# Side-chain replacements in a minibinder against a CBS domain-containing protein

The target was a CBS domain-containing protein from Synergistales.

Target sequence: MDIVAQDLMQKDLTVLLKDDLVIDAVKMFYIHKVTGVPVIEGDWHLVGFISESDILKATLPTYLEAITSSAFLSKEGELIFFDKIHDIGLKRVEEFMTKEVIYVDPTTSLISVVDLMMRKRVKRLPVVENGRFVGMIDRCAFCEFLMERGVLSE

Starting binder sequence: QFYMSLSLARLIMAELERNGGLPPPAQEVARAAIARYEAARRADPGRELSPEEQEVAEMLERFKAYLEEEERRQ

Backbone model:
């Protein structure tokens, strides 16, 4: 099989810069219907990946504090909680992003891509060439490939 | 319907101005942003843009002109 990451990757890219705000990431997730986006700097160098899980982890201590103190049940406590969440939204994505990003190059074989996604339990896999971000592979790309190949081999 | 950070738009603009062209990932981001922006404007043509949105929109027009020129060369 000569199918490689370049054949699977999508080019309609959604990205953030490391100095973008957490609220920018949330807008990206909501508007573009993605659960995580790559984070780049300057010359499209991949420096991280920020996901909905990263945002939830950042806010969880605040949420747990609220429900254990019953502060969430009062109007005053509710306002304090949302103020704290708003403050997290004003912080830089680089504070919360995953910096050890799992990625492949464009020539990585289909089998290696699948193996890596399964072993590392990742839903989206960046494609990087010479340090520069060039594409994304979603897990759904494998299903689409399998369906198309099955149709072609009937 | 449309979101692009001002910082990302400025990064792409600076690359276009400095290099006279865009690397492939910048071209793809620009294409997607232009398509989404135009769809959002068609859906609500009377909506006034904020100053930030206006600055992004102006940069998208520059990216569009560049991408159309590239298509004519090939």
């Amino acid at each position: 099989m000569d199918i490689v990451a370049q054949d699977l990757m999508q080019k309609d890219l959604t990205v953030l810069l490391k100095d973008d705000l957490v609220i920018d990431a949330v807008k990206m997730f909501y508007i573009h219907k993605v659960t995580g986006v790559p984070v780049i700097e300057g010359d499209w160098h991949l420096v991280g990946f920020i996901s909905e899980s990263d945002i939830l982890k950042a806010t969880l201590p605040t949420y747990l504090e609220a429900i254990t103190s019953s502060a969430f049940l009062s109007k005053e406590g509710e306002l304090i909680f949302f103020d704290k969440i708003h403050d997290i939204g004003l912080k830089r994505v680089e504070e919360f992003m995953t910096k050890e990003v799992i990625y492949v190059d464009p020539t990585t074989s289909l089998i290696s891509v699948v193996d890596l996604m399964m072993r590392k339990r990742v839903k989206r896999l960046p494609v990087v060439e010479n340090g520069r971000f060039v594409g994304m592979i979603d897990r759904c790309a494998f299903c689409e490939f399998l369906m198309e190949r099955g149709v072609l081999s009937e | 319907q449309f979101y692009m950070s001002l910082s990302l738009a400025r990064l792409i603009m600076a690359e276009l101005e400095r290099n006279g062209g865009l690397p492939p990932p910048a071209q793809e981001v620009a294409r997607a942003a232009i398509a989404r922006y135009e769809a959002a404007r068609r859906a609500d043509p009377g909506r006034e843009l904020s100053p930030e949105e206006q600055e992004v929109a102006e940069m998208l027009e520059r990216f569009k002109a560049y991408l159309e020129e590239e298509e004519r060369r090939q």

All structures and binding outcomes described here were predicted by computation, and none was measured.

## Y to R at position 3 and E to H at position 28

Introducing Y to R at position 3 and E to H at position 28 sharply lowered the binder's predicted affinity, so the starting design remained the template, the best design so far.

Y3, in the binder's N-terminal loop, had lain against target D24, K27, M28 and I31, with a hydrogen bond to D24 and a backbone hydrogen bond to H32. Arginine kept only I31. In the second helix, position 28 shifted from target K11 to L13. Losing the broad aromatic contact probably mattered more, but neither replacement was tested alone.

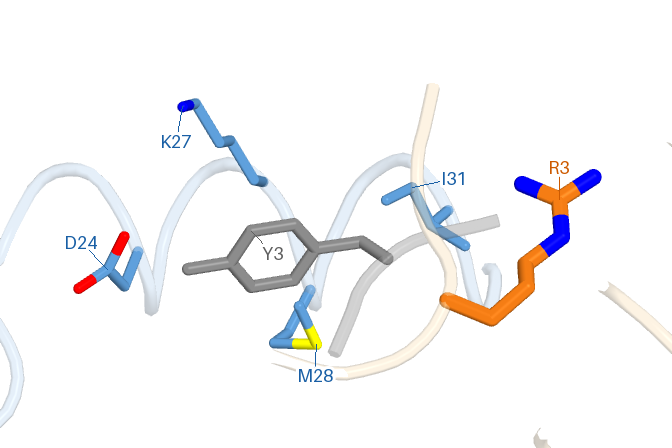
Y to R at position 3 beside target D24, K27, M28 and I31, with the old side chain gray, the new one orange and target residues blue. Here and below, any dashes link polar atoms that lie close in one sampled model; a bond that most other predictions lack is treated as absent in the text.

## S to L at position 7

S to L at position 7 was predicted to render the binder far less potent than the template. S7, in the binder's first helix, had hydrogen-bonded to target D20, whereas the variant could not be placed reliably on the target. A bulky hydrocarbon probably fitted poorly beside a carboxylate that had suited a small hydroxyl.

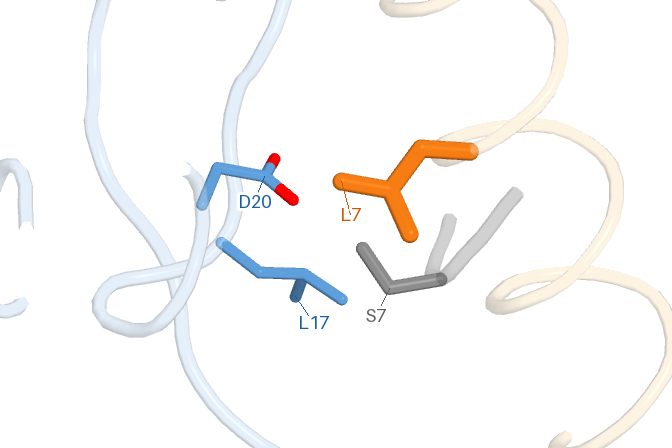
S to L at position 7, overlaid on the template's pose, near target L17 and D20.

## L to E at position 11

Between the template and the variant with L to E at position 11, the better predicted binder was the variant, which became the new template.

This first-helix leucine had rested on target L17, which glutamate only grazed. Elsewhere, binder Q1 gained contact with target I31 and binder L8 with target L17, while binder E15 came near the like-charged target D43. The interface may have settled differently, but the contacts at position 11 did not explain the gain.

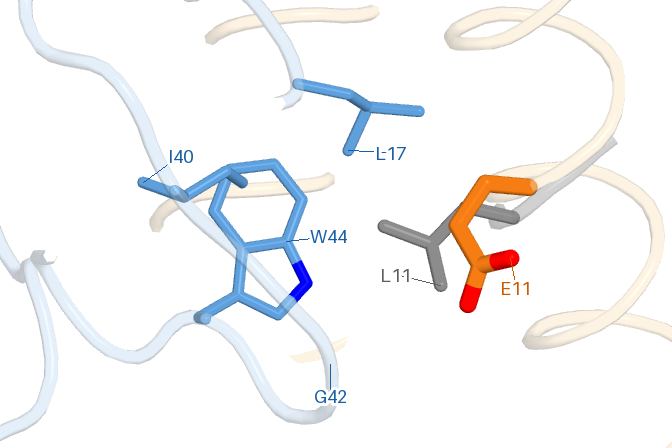
L to E at position 11, with target L17, I40, G42 and W44.

## L to F at position 8

L to F at position 8 left the binder's modelled hold on the target much looser. In the template, this first-helix leucine sat against target V15 and L17, but with phenylalanine no dependable complex emerged. The rigid ring may have been too large for that nonpolar patch.

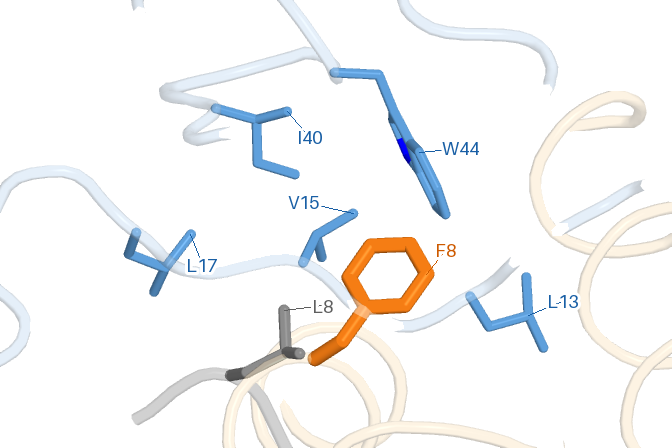
L to F at position 8 among target L13, V15, L17, I40 and W44.

## L to I at position 8

The computed outcome of L to I at position 8 was a large loss of target engagement. Leucine's contacts with target V15 and L17 gave way to an uncertain binding mode. Isoleucine matches leucine in size but branches nearer the backbone, which suggested that shape mattered here as well as hydrophobicity.

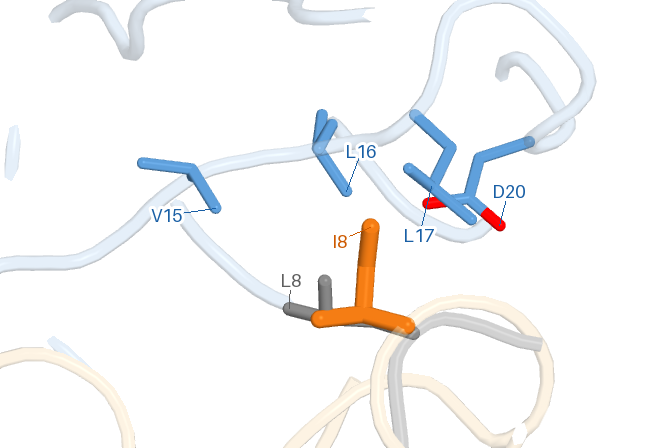
L to I at position 8, overlaid on the template's pose, near target V15, L16, L17 and D20.

## A to R at position 26

Introducing A to R at position 26 greatly reduced predicted affinity. A26, in the binder's second helix, had lain against target W44, and the variant found no clear placement. A methyl group lets a helix approach an indole ring closely, and the long, charged arginine probably prevented that approach.

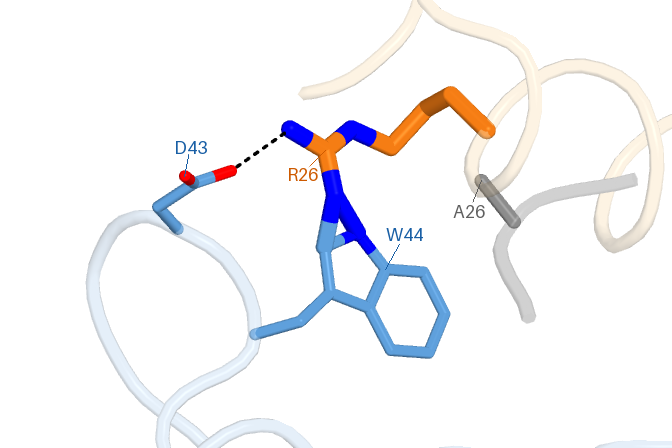
A to R at position 26 beside target D43 and W44.

## R to Q at position 36

R to Q at position 36 was expected to make the binder much less potent than the template. From the binder's second helix, R36 had formed a salt bridge with target D12 and both leaned on and hydrogen-bonded to target H32. Glutamine merely brushed H32.

Binder Q1, E28 and V29 also lost contacts with target I31, L13 and V15, respectively. The shorter, neutral side chain apparently could not link D12 and H32, with effects across the interface.

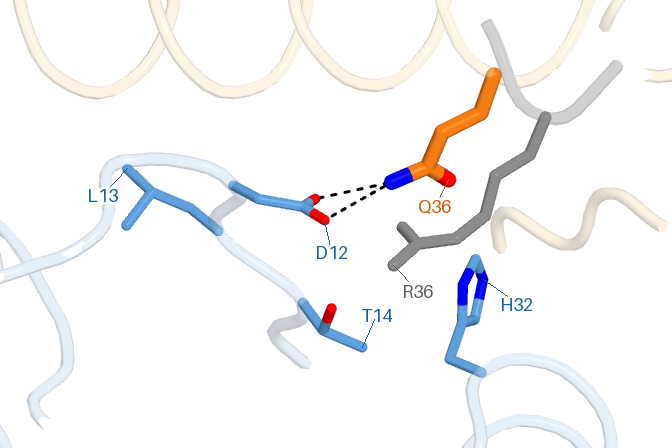
R to Q at position 36, with target D12, L13, T14 and H32.

## E to K at position 15

Of the template and the variant with E to K at position 15, the template was by far the better predicted binder. E15, in the binder's first helix, had hydrogen-bonded to target W44 while lying near the acidic target D43.

Reversing the charge might have relieved that repulsion, yet it yielded no trustworthy complex. Lysine cannot accept a hydrogen bond from the indole NH, and that bond may have outweighed the charge mismatch.

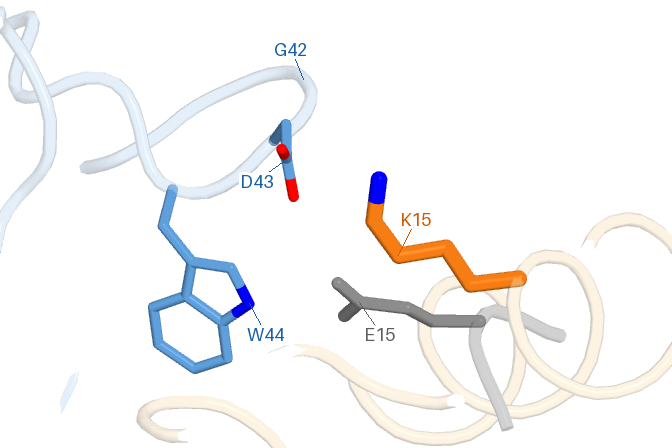
E to K at position 15 near target G42, D43 and W44.

## E to D at position 15

E to D at position 15 left the predicted grip on the target far looser than the template's. Aspartate lost the hydrogen bond to target W44 and made no lasting contact, while binder E28 and V29 lost target L13 and V15, respectively. The charge was unchanged, so being one methylene shorter was the likely problem.

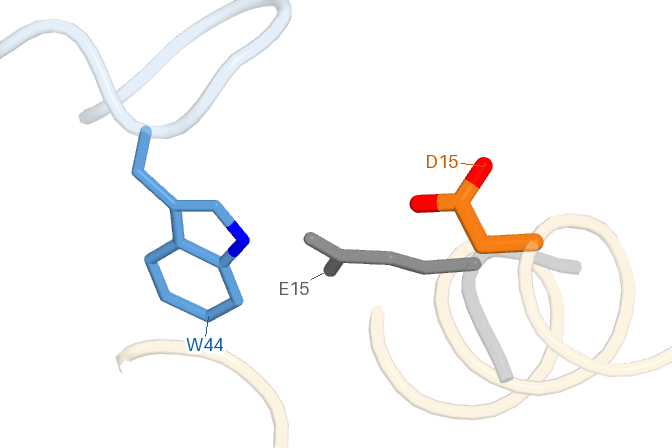
E to D at position 15 beside target W44.

## P to K at position 25

For P to K at position 25, the predicted result was a large loss of binding. P25, in the binder's second helix, had nestled against target W44 and F133, but the variant had no well-defined position on the target. Proline's compact ring suits aromatic faces, a fit that flexible, charged lysine probably could not reproduce.

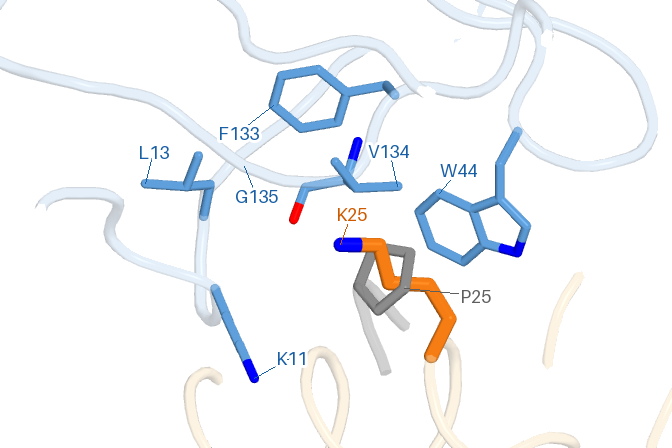
P to K at position 25 among target K11, L13, W44, F133 and V134.

## L to P at position 8

Introducing L to P at position 8 steeply lowered computed affinity. No reliable arrangement replaced the one in which leucine met target V15 and L17. Proline has less reach and lacks a backbone NH, so it may have both vacated the patch and distorted the binder's first helix.

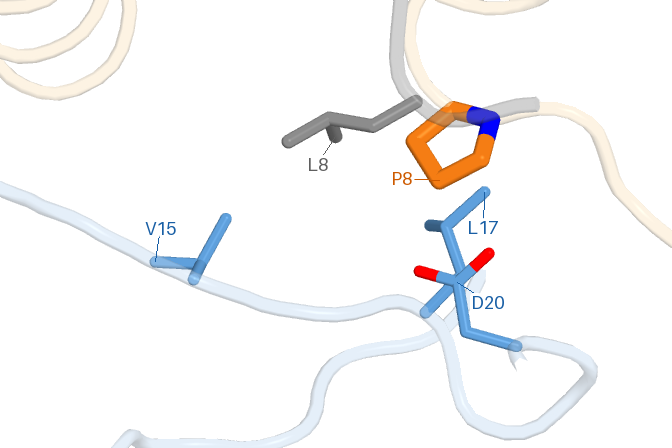
L to P at position 8, overlaid on the template's pose, near target V15, L17 and D20.

## P to L at position 25

P to L at position 25 was predicted to leave the binder far less potent. Although nonpolar, leucine gave no convincing complex where proline had met target W44 and F133. Taken with lysine, this suggested that the site depended on proline's compactness or its restraint of the backbone.

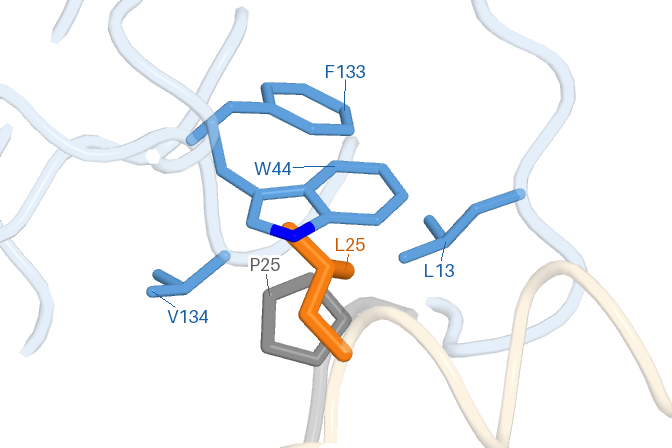
P to L at position 25, with target L13, W44, F133 and V134.

## E to M at position 11

Compared with the template, the variant with E to M at position 11 was the better predicted binder, and it was carried forward. Glutamate had hardly reached target L17, whereas methionine lay against both L17 and W44.

Its flexible, unbranched chain probably spanned this nonpolar surface better than either glutamate or the original leucine. The gain came even though binder S7 lost its hydrogen bond to target D20.

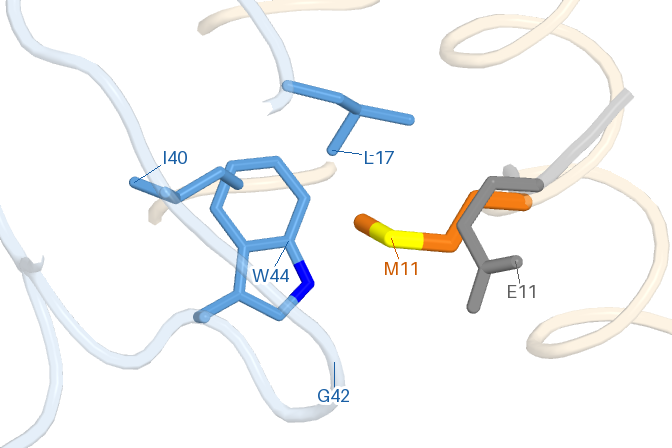
E to M at position 11, with target L17, I40, G42 and W44.

## R to N at position 36

R to N at position 36 greatly loosened the binder's modelled hold. Arginine's salt bridge to target D12 and hydrogen bond to target H32 dwindled to glancing contacts. Like glutamine, this small amide seemed unable to engage the two partners firmly.

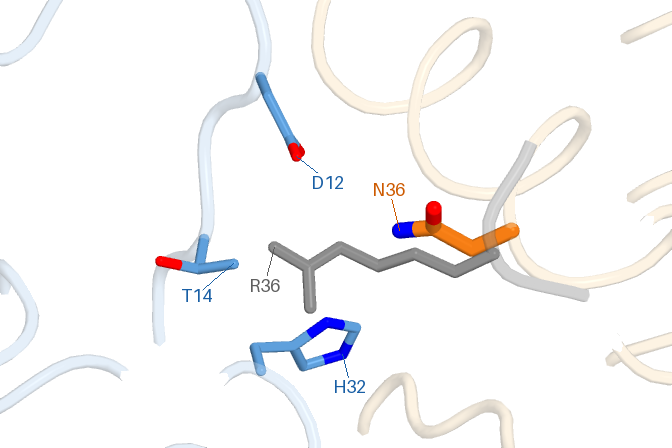
R to N at position 36 near target D12, T14 and H32.

## F to Y at position 2 and M to N at position 11

The computed outcome of F to Y at position 2 with M to N at position 11 was a large loss of engagement. In the binder's loop, F2 had only skimmed target I31 and H32. Y2 settled onto target K27, M28 and I31, but binder Y3 lost target K27 and D24, including the D24 hydrogen bond.

Binder N11 kept target L17 but lost W44, and binder S7 regained its bond to target D20. Competition between the tyrosines, reduced coverage of W44, or both could have been responsible.

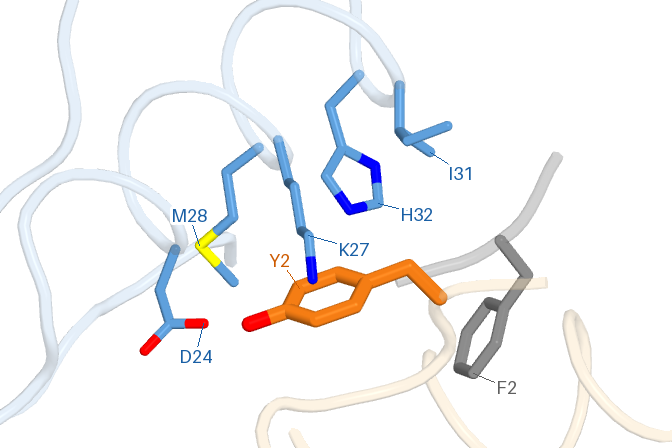
F to Y at position 2, with target D24, K27, M28, I31 and H32.

## S to P at position 5 and R to H at position 36

Between the template and the variant with S to P at position 5 and R to H at position 36, the better predicted binder was the variant, and both replacements were kept.

In the binder's loop, P5 traded serine's hydrogen bond to target D20 for nonpolar contact with target M28. Binder H36 gave up the salt bridge and the hydrogen bond to target H32, but still rested on H32 and hydrogen-bonded to target D12. Unlike the amides, it thus held both partners.

Binder S7 also recovered its bond to target D20, while binder L8 lost target L17. Neither replacement could be credited alone.

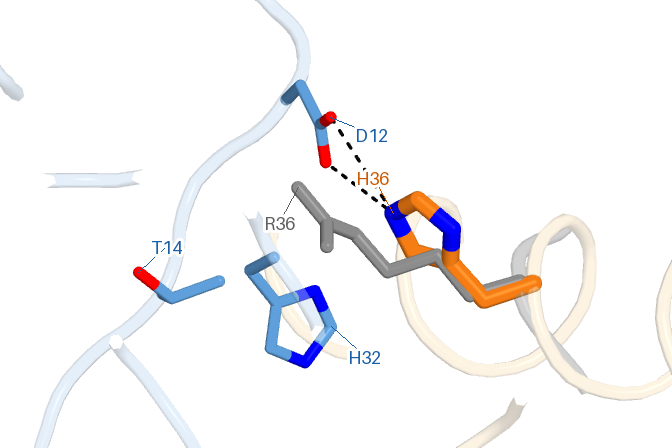
R to H at position 36 near target D12, T14 and H32.

## A to K at position 26

Introducing A to K at position 26 sharply cut predicted affinity. Alanine had sat against target W44, and with lysine the binder could not be positioned with any certainty. As with arginine, a long, positive side chain probably had too little room beside the indole.

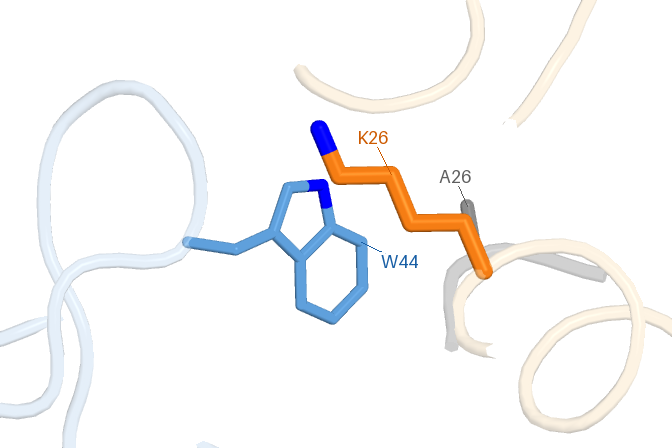
A to K at position 26, overlaid on the template's pose, beside target W44.

## E to P at position 28 and V to I at position 29

E to P at position 28 with V to I at position 29 was predicted to render the binder less potent, so the template stood. In the second helix, position 28 moved from target L13 to K11, and position 29 added target D12 to its contacts with L13 and W44.

Binder L8 exchanged target V15 for L17 and W44, and binder M11 gained target I40. However, binder P25 lost target V134, and binder H36 lost its hydrogen bond to target D12. Proline or the bulkier isoleucine may have shifted the helix, costing more than the added packing repaid.

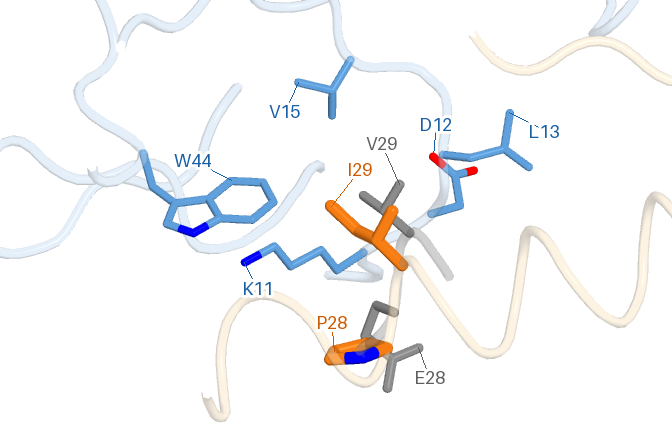
E to P at position 28 and V to I at position 29, with target K11, D12, L13, V15 and W44.

## The final design

The best design carried S to P at position 5, L to M at position 11 (by way of E) and R to H at position 36. It was predicted to bind far better than the start, and its interface was modelled with confidence.

Final binder sequence: QFYMPLSLARMIMAELERNGGLPPPAQEVARAAIAHYEAARRADPGRELSPEEQEVAEMLERFKAYLEEEERRQ

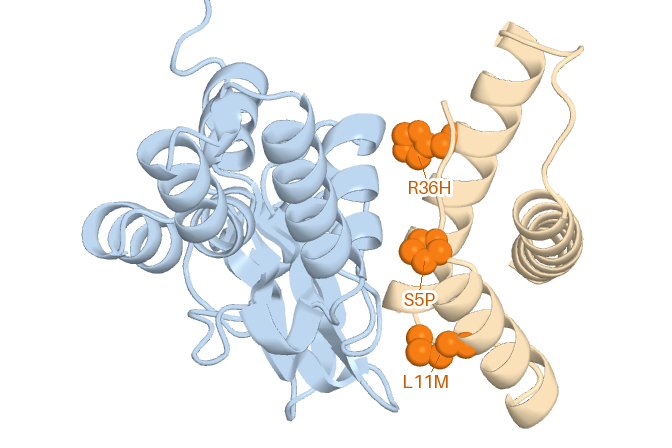
The whole final complex, with the target pale blue, the binder pale orange and side chains that differ from the start as orange spheres.

## What the predictions favored for this target

The predictions favored a close fit around target W44. The binder supplied flexible, nonpolar M11, hydrophobic I12 and V29, compact P25 and A26, and a glutamate at position 15 long enough to accept a hydrogen bond. Nearby, leucine at position 8 suited target V15 better than any replacement tried.

Along the target helix bearing D24, M28 and I31, the favored binder kept aromatic Y3, flanked by Q1 and P5. A small hydroxyl at position 7 suited target D20. Position 36 fared best when it engaged both target D12 and H32, as arginine did, or histidine in the company of P5.

The predictions argued against long charged residues at position 26, lysine or leucine at 25, leucine at 7, reshaping L8, shortening E15 or reversing its charge, and amides at 36. Paired replacements that disturbed Y3 or altered positions 28 and 29 also fared worse, even when they created new contacts.